Editing an antibody against the phosphocarrier protein HPr

The target is the phosphocarrier protein HPr from Paenibacillus.

Target sequence: MRVHDITVPKHLNSLDLQELSRHASKFSSNVTIRYDQENSHQVEVDVKSLLGMLLMPIEEGTHITIVTKGSDEKEAIDSICDFFIN

Starting antibody Fv, with heavy chain (HC) and light chain (LC) each numbered sequentially: VH: EVQLVESGGGVVQPGRSLRLSCAASGFTFSDYIMHWVRQAPGKGPEWVAVISDKDNLAHSADSVKGRFTISRDNSFNTLYLQMNSLGPEDTAVYYCARGKVSTVNGVVTLYFDFWGQGTLVTVSS VL: QSVLTQPPSVSGAPGQRVTISCTGSSSNIGGRNYVHWYQQLPGRAPKLLIFDNNKRPSGVPDRFSGSKSGTSASLAITGLQTEDEAYYYCQSLDNRLDGAVFGGGTKVTVL

Predicted starting complex, target first:
């Protein structure tokens, strides 16, 4: 399992979310984003799910944890982190 | 009072197009993720498509992908469904539905707390 | 077509208890996804009856209750009344299909 914490650097528009989901879907590993909601409740969203990303939009400035788990988890975490950094 | 009123249904030949509209009132339309759900005669509902509240991110069921396009105009409180290449399998009552999204124990949940009365689309030769 | 499986019909006399099963798989109900229920009266649109497995919206009587276990969910109606004669549908999210999925519906008949 690989874990990386970031702060979302910019608003992700619909093209960004589609590209992120498409990009994550290239890996066989599970790719999830975790973040805290009100009352310390942690939300977990599958980055490969366009529905999930649409239902729980992640705002600029949100502290998120990217989690990858699977045979290509190293490549997946590096690639997803690079997406947010550019 | 929440109201959703669908229009644009009718009888069309296979291969033709229709555009459905849904007029929303009684709530702040631009704050809600909106859906189309259809129901063929004698069958259960089938989710068709979703559109985000503000930035037009859309997603649709595999059965309609590439043929149907969901859209919205928040300034006119209206939801749309453009249906192309219609076939007999698309015959159904089409409902405009308001999605309710929350989290329970960290899990995203989605249900449809208000539905319109529907508009009938019949694809018949 | 229907991803979730429901019995096509159930029946009971007034005052009795009936239950409606909804069976899914690990990609929906079994995958931590919550179950919701809708009532559809003849000629009407579906109306939300139960959400998040077991919660009732305002105006829904407490004789309607829901539960979930494993890959299945159940709607119970106690004190069955003639106005309960309707179709009932379960709904969840499906992780594989990346969308909402419904049952085929159960007709409740009041004898």

All structures and outcomes here come from computation, with nothing measured by experiment.

What happens with HC asparagine 105 to leucine and HC leucine 110 to tyrosine?

Prediction: The variant scores far below the starting design. HC position 105 loses its backbone hydrogen bond to target His41, and HC Tyr110 rests on target Leu51 instead of Leu55. Contacts with target Leu17, Leu54 and Met56 also go, suggesting a wider disturbance.

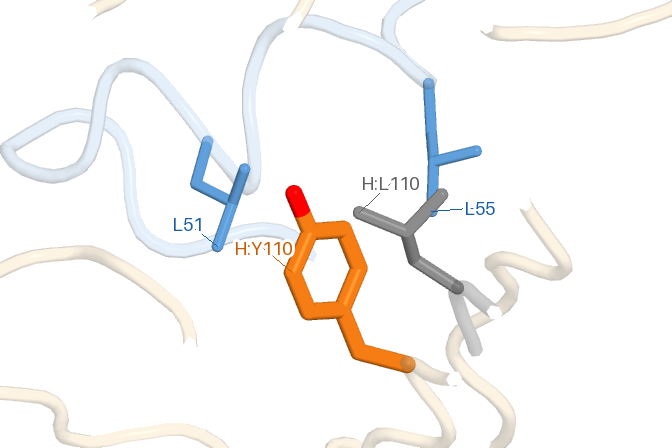
HC leucine 110 to tyrosine near target Leu51 and Leu55, with the old side chain gray, the new one orange and target residues blue. Each close-up shows one of several predicted models, with close polar atoms joined by dashes; only those that persist from model to model count as bonds in the text.

How about HC aspartate 55 to tyrosine with HC glycine 106 to arginine?

Prediction: This pair scores above the start and becomes the running best. HC Tyr55 trades a backbone hydrogen bond to target Ser14 for packing against His11. HC Arg106 gives up backbone bonds to target His41 and Glu44 but lies against Gln42 and hydrogen-bonds to it. Either larger side chain may help by reaching the site's polar rim.

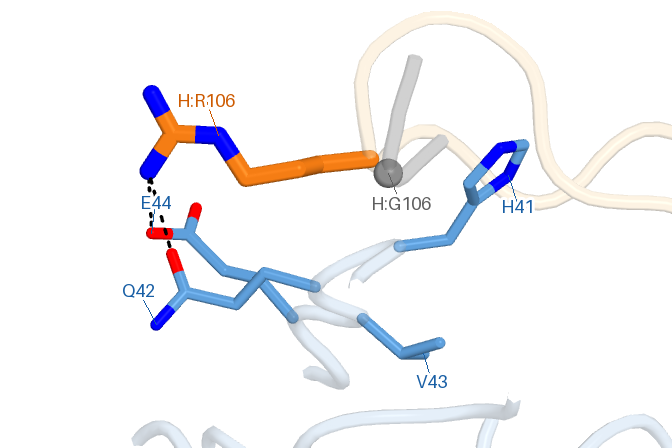
HC glycine 106 to arginine beside target His41, Gln42, Val43 and Glu44.

What follows from HC valine 50 to leucine and HC serine 52 to aspartate?

Prediction: It scores below the running best. Both original residues touch target Leu54. HC Leu50 only grazes it, while HC Asp52 stays in contact, placing a charge where an oily side chain probably cannot compensate for lost water.

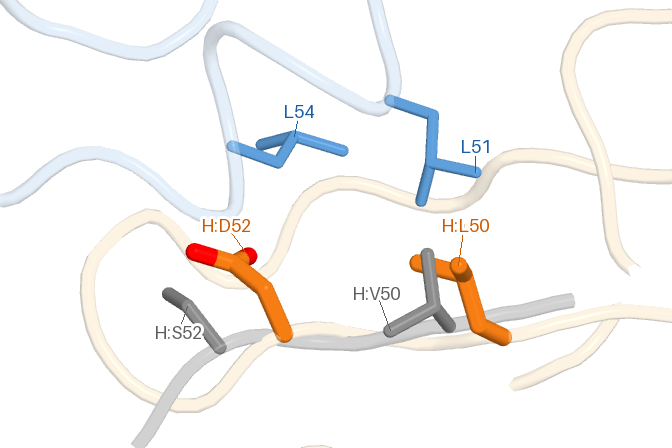
HC valine 50 to leucine and serine 52 to aspartate near target Leu51 and Leu54.

What if HC valine 50 to phenylalanine, serine 52 to proline and leucine 110 to isoleucine join LC aspartate 98 to arginine?

Prediction: The combination scores far below the running best. No reliable pose emerges, so the new contacts are unknown. LC Asp98 had hydrogen-bonded to target Ser49 and the backbone of Leu50 and Leu51. A negative charge suits the start of a helix like this one, and arginine probably does not.

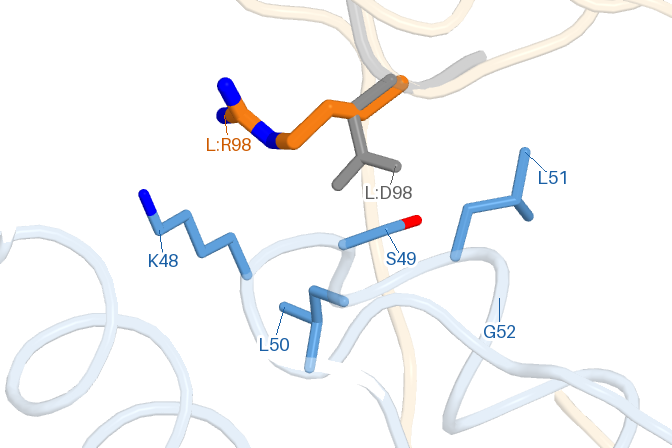
LC aspartate 98 to arginine, overlaid on the earlier pose near target Ser49, Leu50 and Leu51.

How do HC isoleucine 33 to arginine and HC serine 52 to phenylalanine fare?

Prediction: They score far below the running best, with no dependable placement on the target. The old residues met target Leu55 and Leu54, respectively. Added charge or bulk may be hard to fit there.

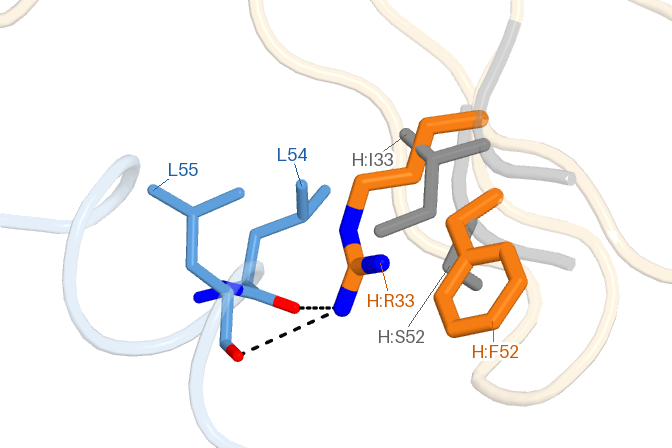
HC isoleucine 33 to arginine and serine 52 to phenylalanine with target Leu54 and Leu55.

What about HC threonine 103 to leucine with LC aspartate 98 to asparagine?

Prediction: This variant scores far below the running best. HC Leu103 settles against target Val43 and Met56, which the threonine only brushed. LC Asn98, however, keeps just the hydrogen bond to target Leu50, losing those to Ser49 and Leu51. That loss plausibly outweighs the added packing.

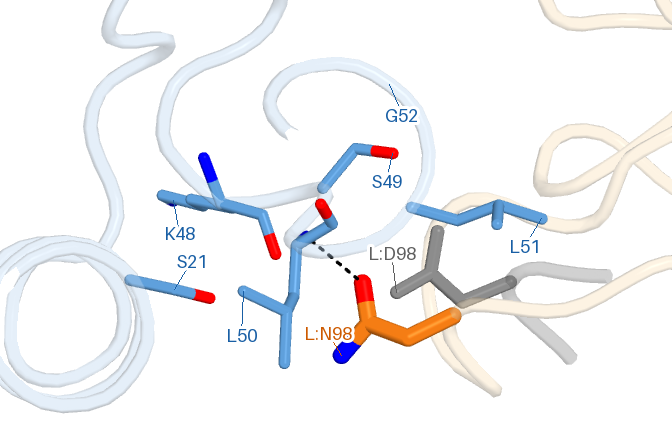
LC aspartate 98 to asparagine beside target Ser49, Leu50 and Leu51.

What comes of HC leucine 57 to proline, alanine 58 to phenylalanine, histidine 59 to tyrosine and arginine 106 to glutamate?

Prediction: Together they score below the running best. HC Pro57 loses target Asn13, HC Phe58 gains a backbone hydrogen bond to target Ser14, and HC Tyr59 retains target Leu50 and Leu51. HC Glu106 exchanges the hydrogen bond to target Gln42 for a backbone bond to Glu44. These mixed changes single out no cause.

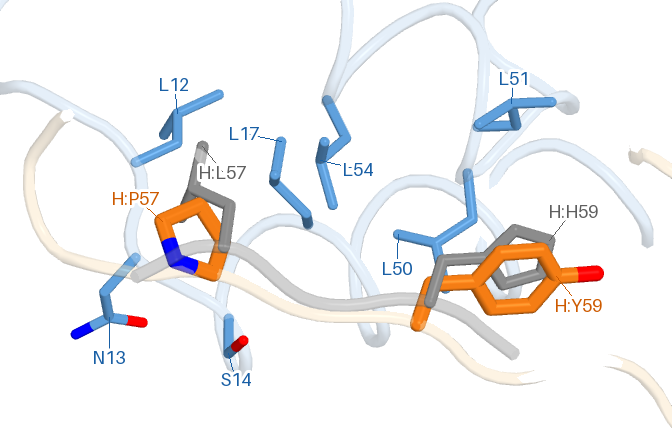
HC leucine 57 to proline and histidine 59 to tyrosine near target Asn13, Leu17, Leu50 and Leu51.

Where do HC valine 101 to aspartate, threonine 103 to methionine and arginine 106 to leucine lead, together with LC aspartate 98 to alanine?

Prediction: The result scores far below the running best, and its pose is uncertain. Alanine cannot make the side-chain hydrogen bonds of LC Asp98, and HC Asp101 brings charge where valine touched target Leu55. Either could contribute.

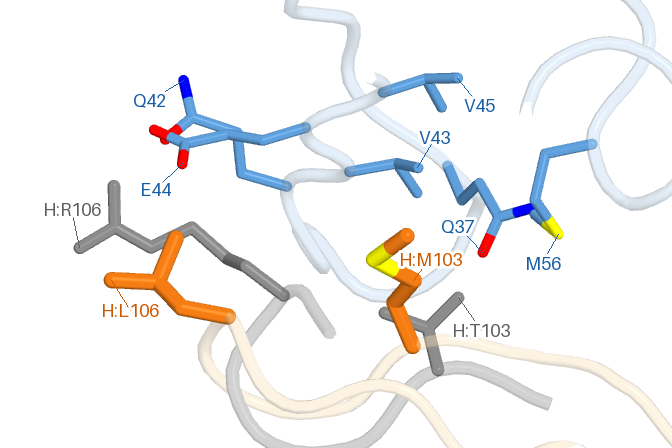
HC arginine 106 to leucine and threonine 103 to methionine, overlaid on the earlier pose near target Gln37, Gln42 and Met56.

What do HC valine 50 to asparagine and HC leucine 110 to tyrosine do?

Prediction: They score far below the running best and yield no trustworthy complex. Both replace aliphatic side chains that sat against target Leu54 or Leu55, and more polar groups probably suit those leucines poorly.

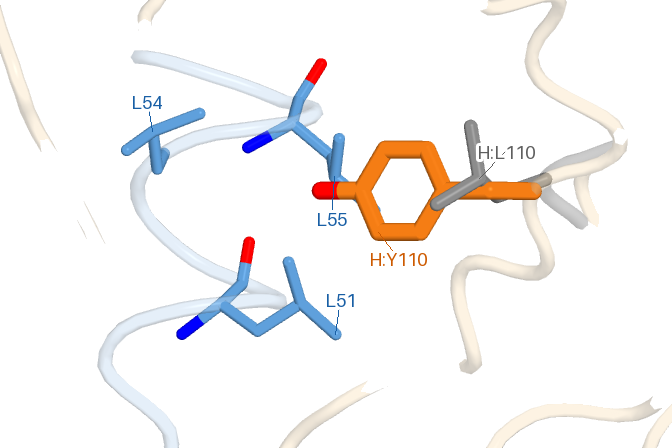
HC leucine 110 to tyrosine, overlaid on the earlier pose near target Leu51, Leu54 and Leu55.

And HC valine 101 to tyrosine with LC alanine 100 to glycine?

Prediction: The pair scores below the running best. HC Tyr101 keeps target Leu55, while LC Gly100 loses a faint touch on target Leu51. HC Tyr55 gains target Pro57 and Glu59, but HC Val108 leaves target Leu55 and HC Arg106 leaves target Gln42. The new ring may displace its own loop.

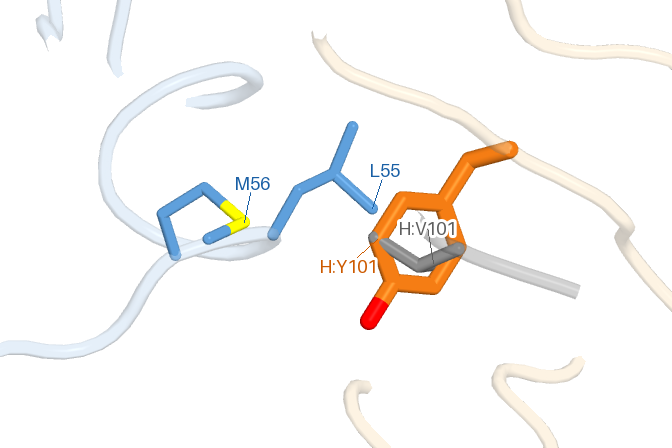
HC valine 101 to tyrosine beside target Leu55 and Met56.

What is the effect of HC isoleucine 33 to asparagine and HC tyrosine 55 to glycine?

Prediction: The variant scores about level with the running best and is not kept. HC Asn33 only skims target Leu54 and Leu55, and HC Gly55 loses target His11. The old packing at these positions appears dispensable.

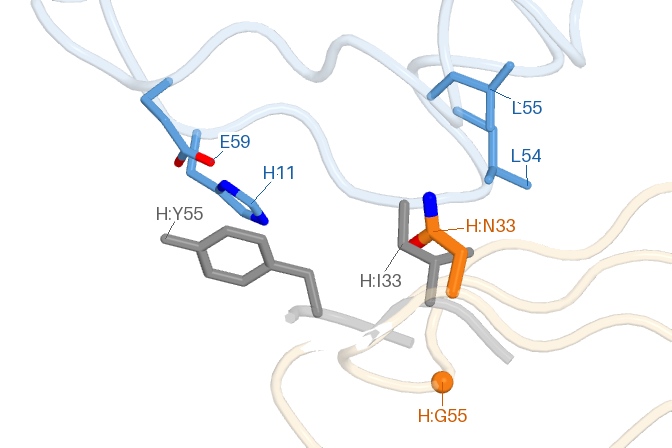
HC isoleucine 33 to asparagine and tyrosine 55 to glycine with target His11, Leu54, Leu55 and Glu59.

How does HC valine 108 to isoleucine fare alongside LC alanine 100 to valine?

Prediction: It scores much the same, leaving the running best in place. HC Ile108 adds target Gly52 to its contacts with Leu55 and Met56, to no evident benefit. LC Val100, like the alanine, hardly reaches target Leu51.

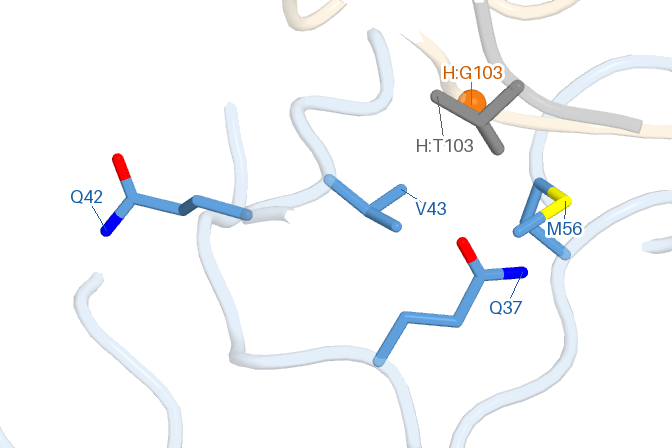
This close-up is of the edit HC threonine 103 to glycine, taken up next, near target Gln37, Gln42, Val43 and Met56.

What about HC threonine 103 to glycine with LC glycine 99 to aspartate, made from the same running best just before that pair?

Prediction: These edits score below the running best. Both positions touch the target only lightly before and after, and HC Val101 even gains target Met56. The contacts do not explain the drop.

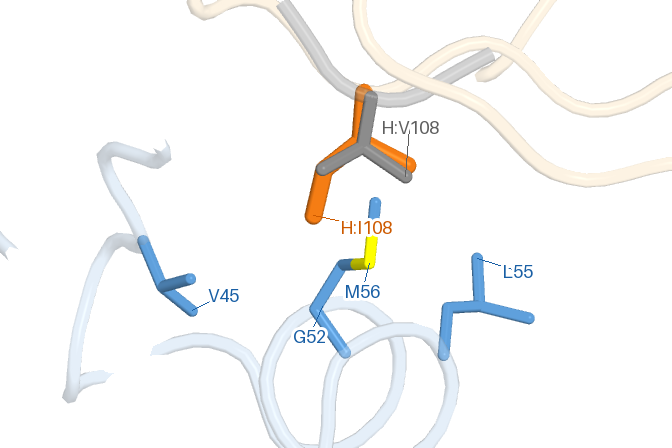
For comparison, HC valine 108 to isoleucine beside target Val45, Gly52, Leu55 and Met56.

What happens with HC leucine 57 to phenylalanine and HC arginine 106 to asparagine?

Prediction: This variant scores far below the running best. HC Phe57 keeps target Ser14, Leu17 and Leu54 but loses Asn13. HC Asn106 loses the hydrogen bond and close packing with target Gln42, perhaps because it is too short.

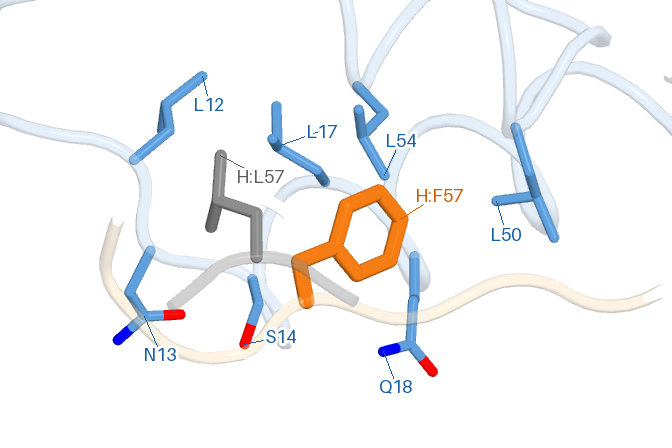
HC leucine 57 to phenylalanine near target Asn13, Ser14, Leu17 and Leu54.

How about HC valine 101 to phenylalanine and HC leucine 110 to methionine?

Prediction: They score below the running best. HC Phe101 adds target Met56, and HC Met110 shifts from target Leu55 to Leu51. As with tyrosine at HC 101, HC Arg106 loses target Gln42 and HC Val108 loses target Leu55, again suggesting that a ring unsettles the loop.

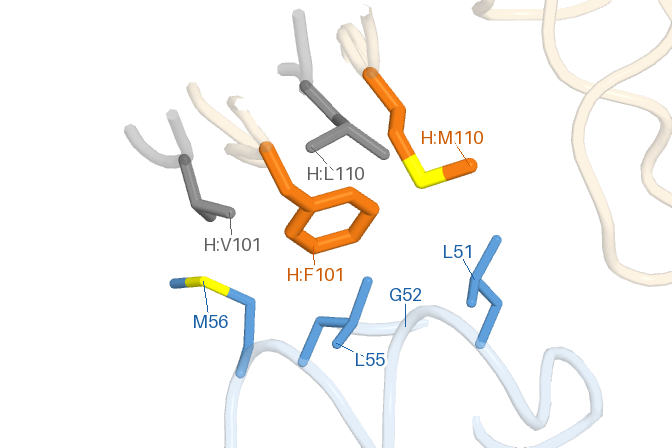
HC valine 101 to phenylalanine and leucine 110 to methionine near target Leu51, Leu55 and Met56.

What follows from HC isoleucine 33 to serine and HC tyrosine 55 to tryptophan?

Prediction: Scoring on a par with the running best, the pair is not carried forward. HC Trp55 preserves the packing on target His11, while the small HC Ser33 only brushes target Leu55. Both positions again look tolerant.

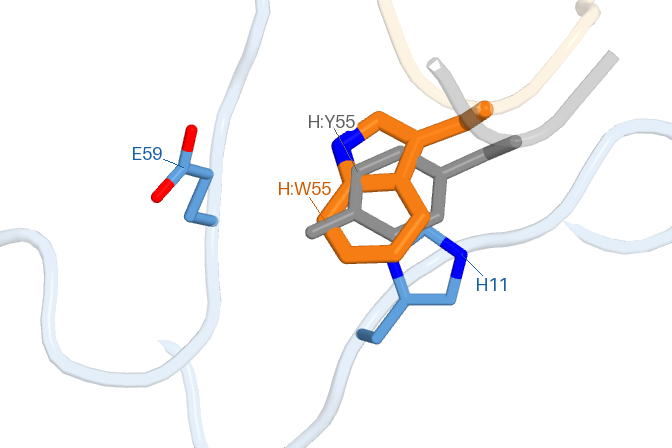
HC tyrosine 55 to tryptophan beside target His11 and Glu59.

What do HC valine 108 to leucine and LC tyrosine 34 to serine bring?

Prediction: The variant scores above the running best and replaces it. HC Leu108 holds target Leu55 and Met56 while extending to Val43 and Val45 on a strand. HC Thr103 regains a hydrogen bond to target Gln37, and LC Leu93 meets target Leu51. Leucine's reach is a plausible cause, though LC position 34, without steady target contact in either form, could act indirectly.

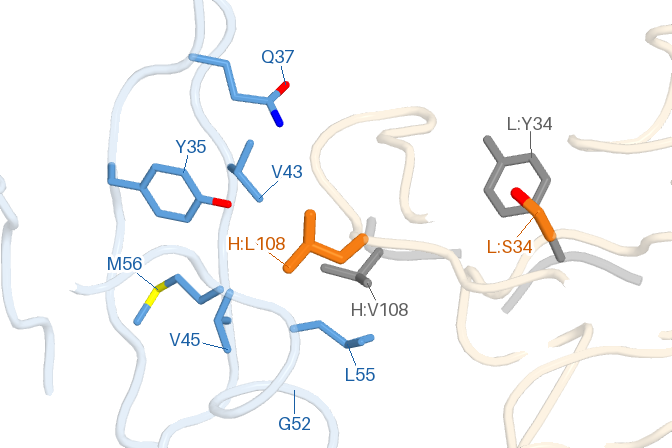
HC valine 108 to leucine and LC tyrosine 34 to serine with target Val43, Val45, Leu55 and Met56.

What if HC isoleucine 33 to phenylalanine, aspartate 53 to proline and valine 107 to lysine accompany LC alanine 100 to valine?

Prediction: This set scores above the running best, and all four edits are kept. HC Phe33 covers target Leu54 and Leu55, as isoleucine did, and HC Lys107 comes just within reach of target Glu44. HC Pro53 and LC Val100 make no lasting contact. Elsewhere, HC Tyr55 hydrogen-bonds to target Glu59 and HC Leu110 gains target Leu51, while some packing is lost, including that on target Val45. The benefit may come from adjusted loops, but no edit is isolated.

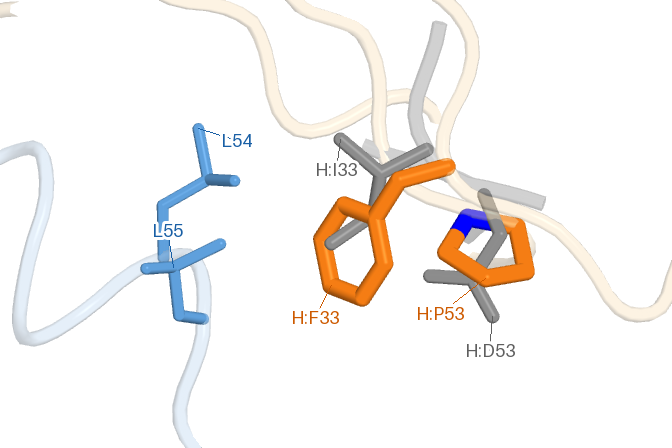
HC isoleucine 33 to phenylalanine and aspartate 53 to proline with target Leu54 and Leu55.

That variant is the overall best and scores far above the start. It carries HC Phe33, Pro53, Tyr55, Arg106, Lys107 and Leu108, plus LC Ser34 and Val100.

Final sequence: VH: EVQLVESGGGVVQPGRSLRLSCAASGFTFSDYFMHWVRQAPGKGPEWVAVISPKYNLAHSADSVKGRFTISRDNSFNTLYLQMNSLGPEDTAVYYCARGKVSTVNRKLTLYFDFWGQGTLVTVSS VL: QSVLTQPPSVSGAPGQRVTISCTGSSSNIGGRNSVHWYQQLPGRAPKLLIFDNNKRPSGVPDRFSGSKSGTSASLAITGLQTEDEAYYYCQSLDNRLDGVVFGGGTKVTVL

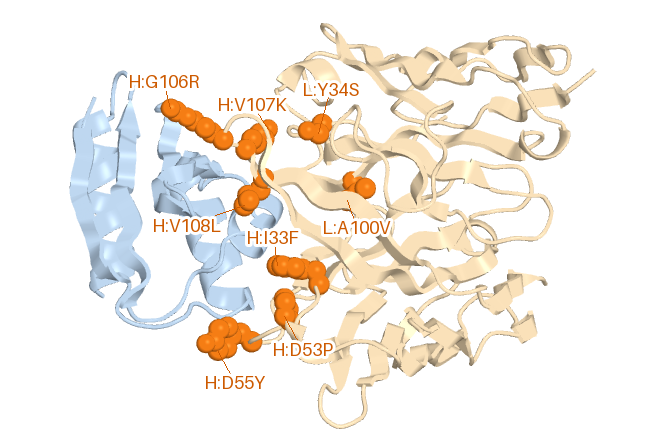
The final complex, with the target pale blue, the binder pale orange and side chains that differ from the start as orange spheres.

What does this target want from a binder? Since edits always come in groups, the lessons for single positions are inferences. The predictions favor a hydrophobic cover for target Leu51, Leu54, Leu55 and Met56, built from moderately sized aliphatic residues: HC Val50, Leu57, Leu108 and Leu110, with a compact valine at HC 101. Beside them, HC His59 lies against target Leu50 and Leu51, and LC Asp98 hydrogen-bonds to the start of their helix.

At the polar rim, the predictions favor HC Thr103 facing target Gln37 and the long HC Arg106 along target Gln42. HC 33 and 55 are aromatic in the best design but also accept small residues. The predictions argue against replacing LC Asp98, putting rings at HC 101 or 110, enlarging HC 50 and 52, or pressing charges against target Leu54 and Leu55.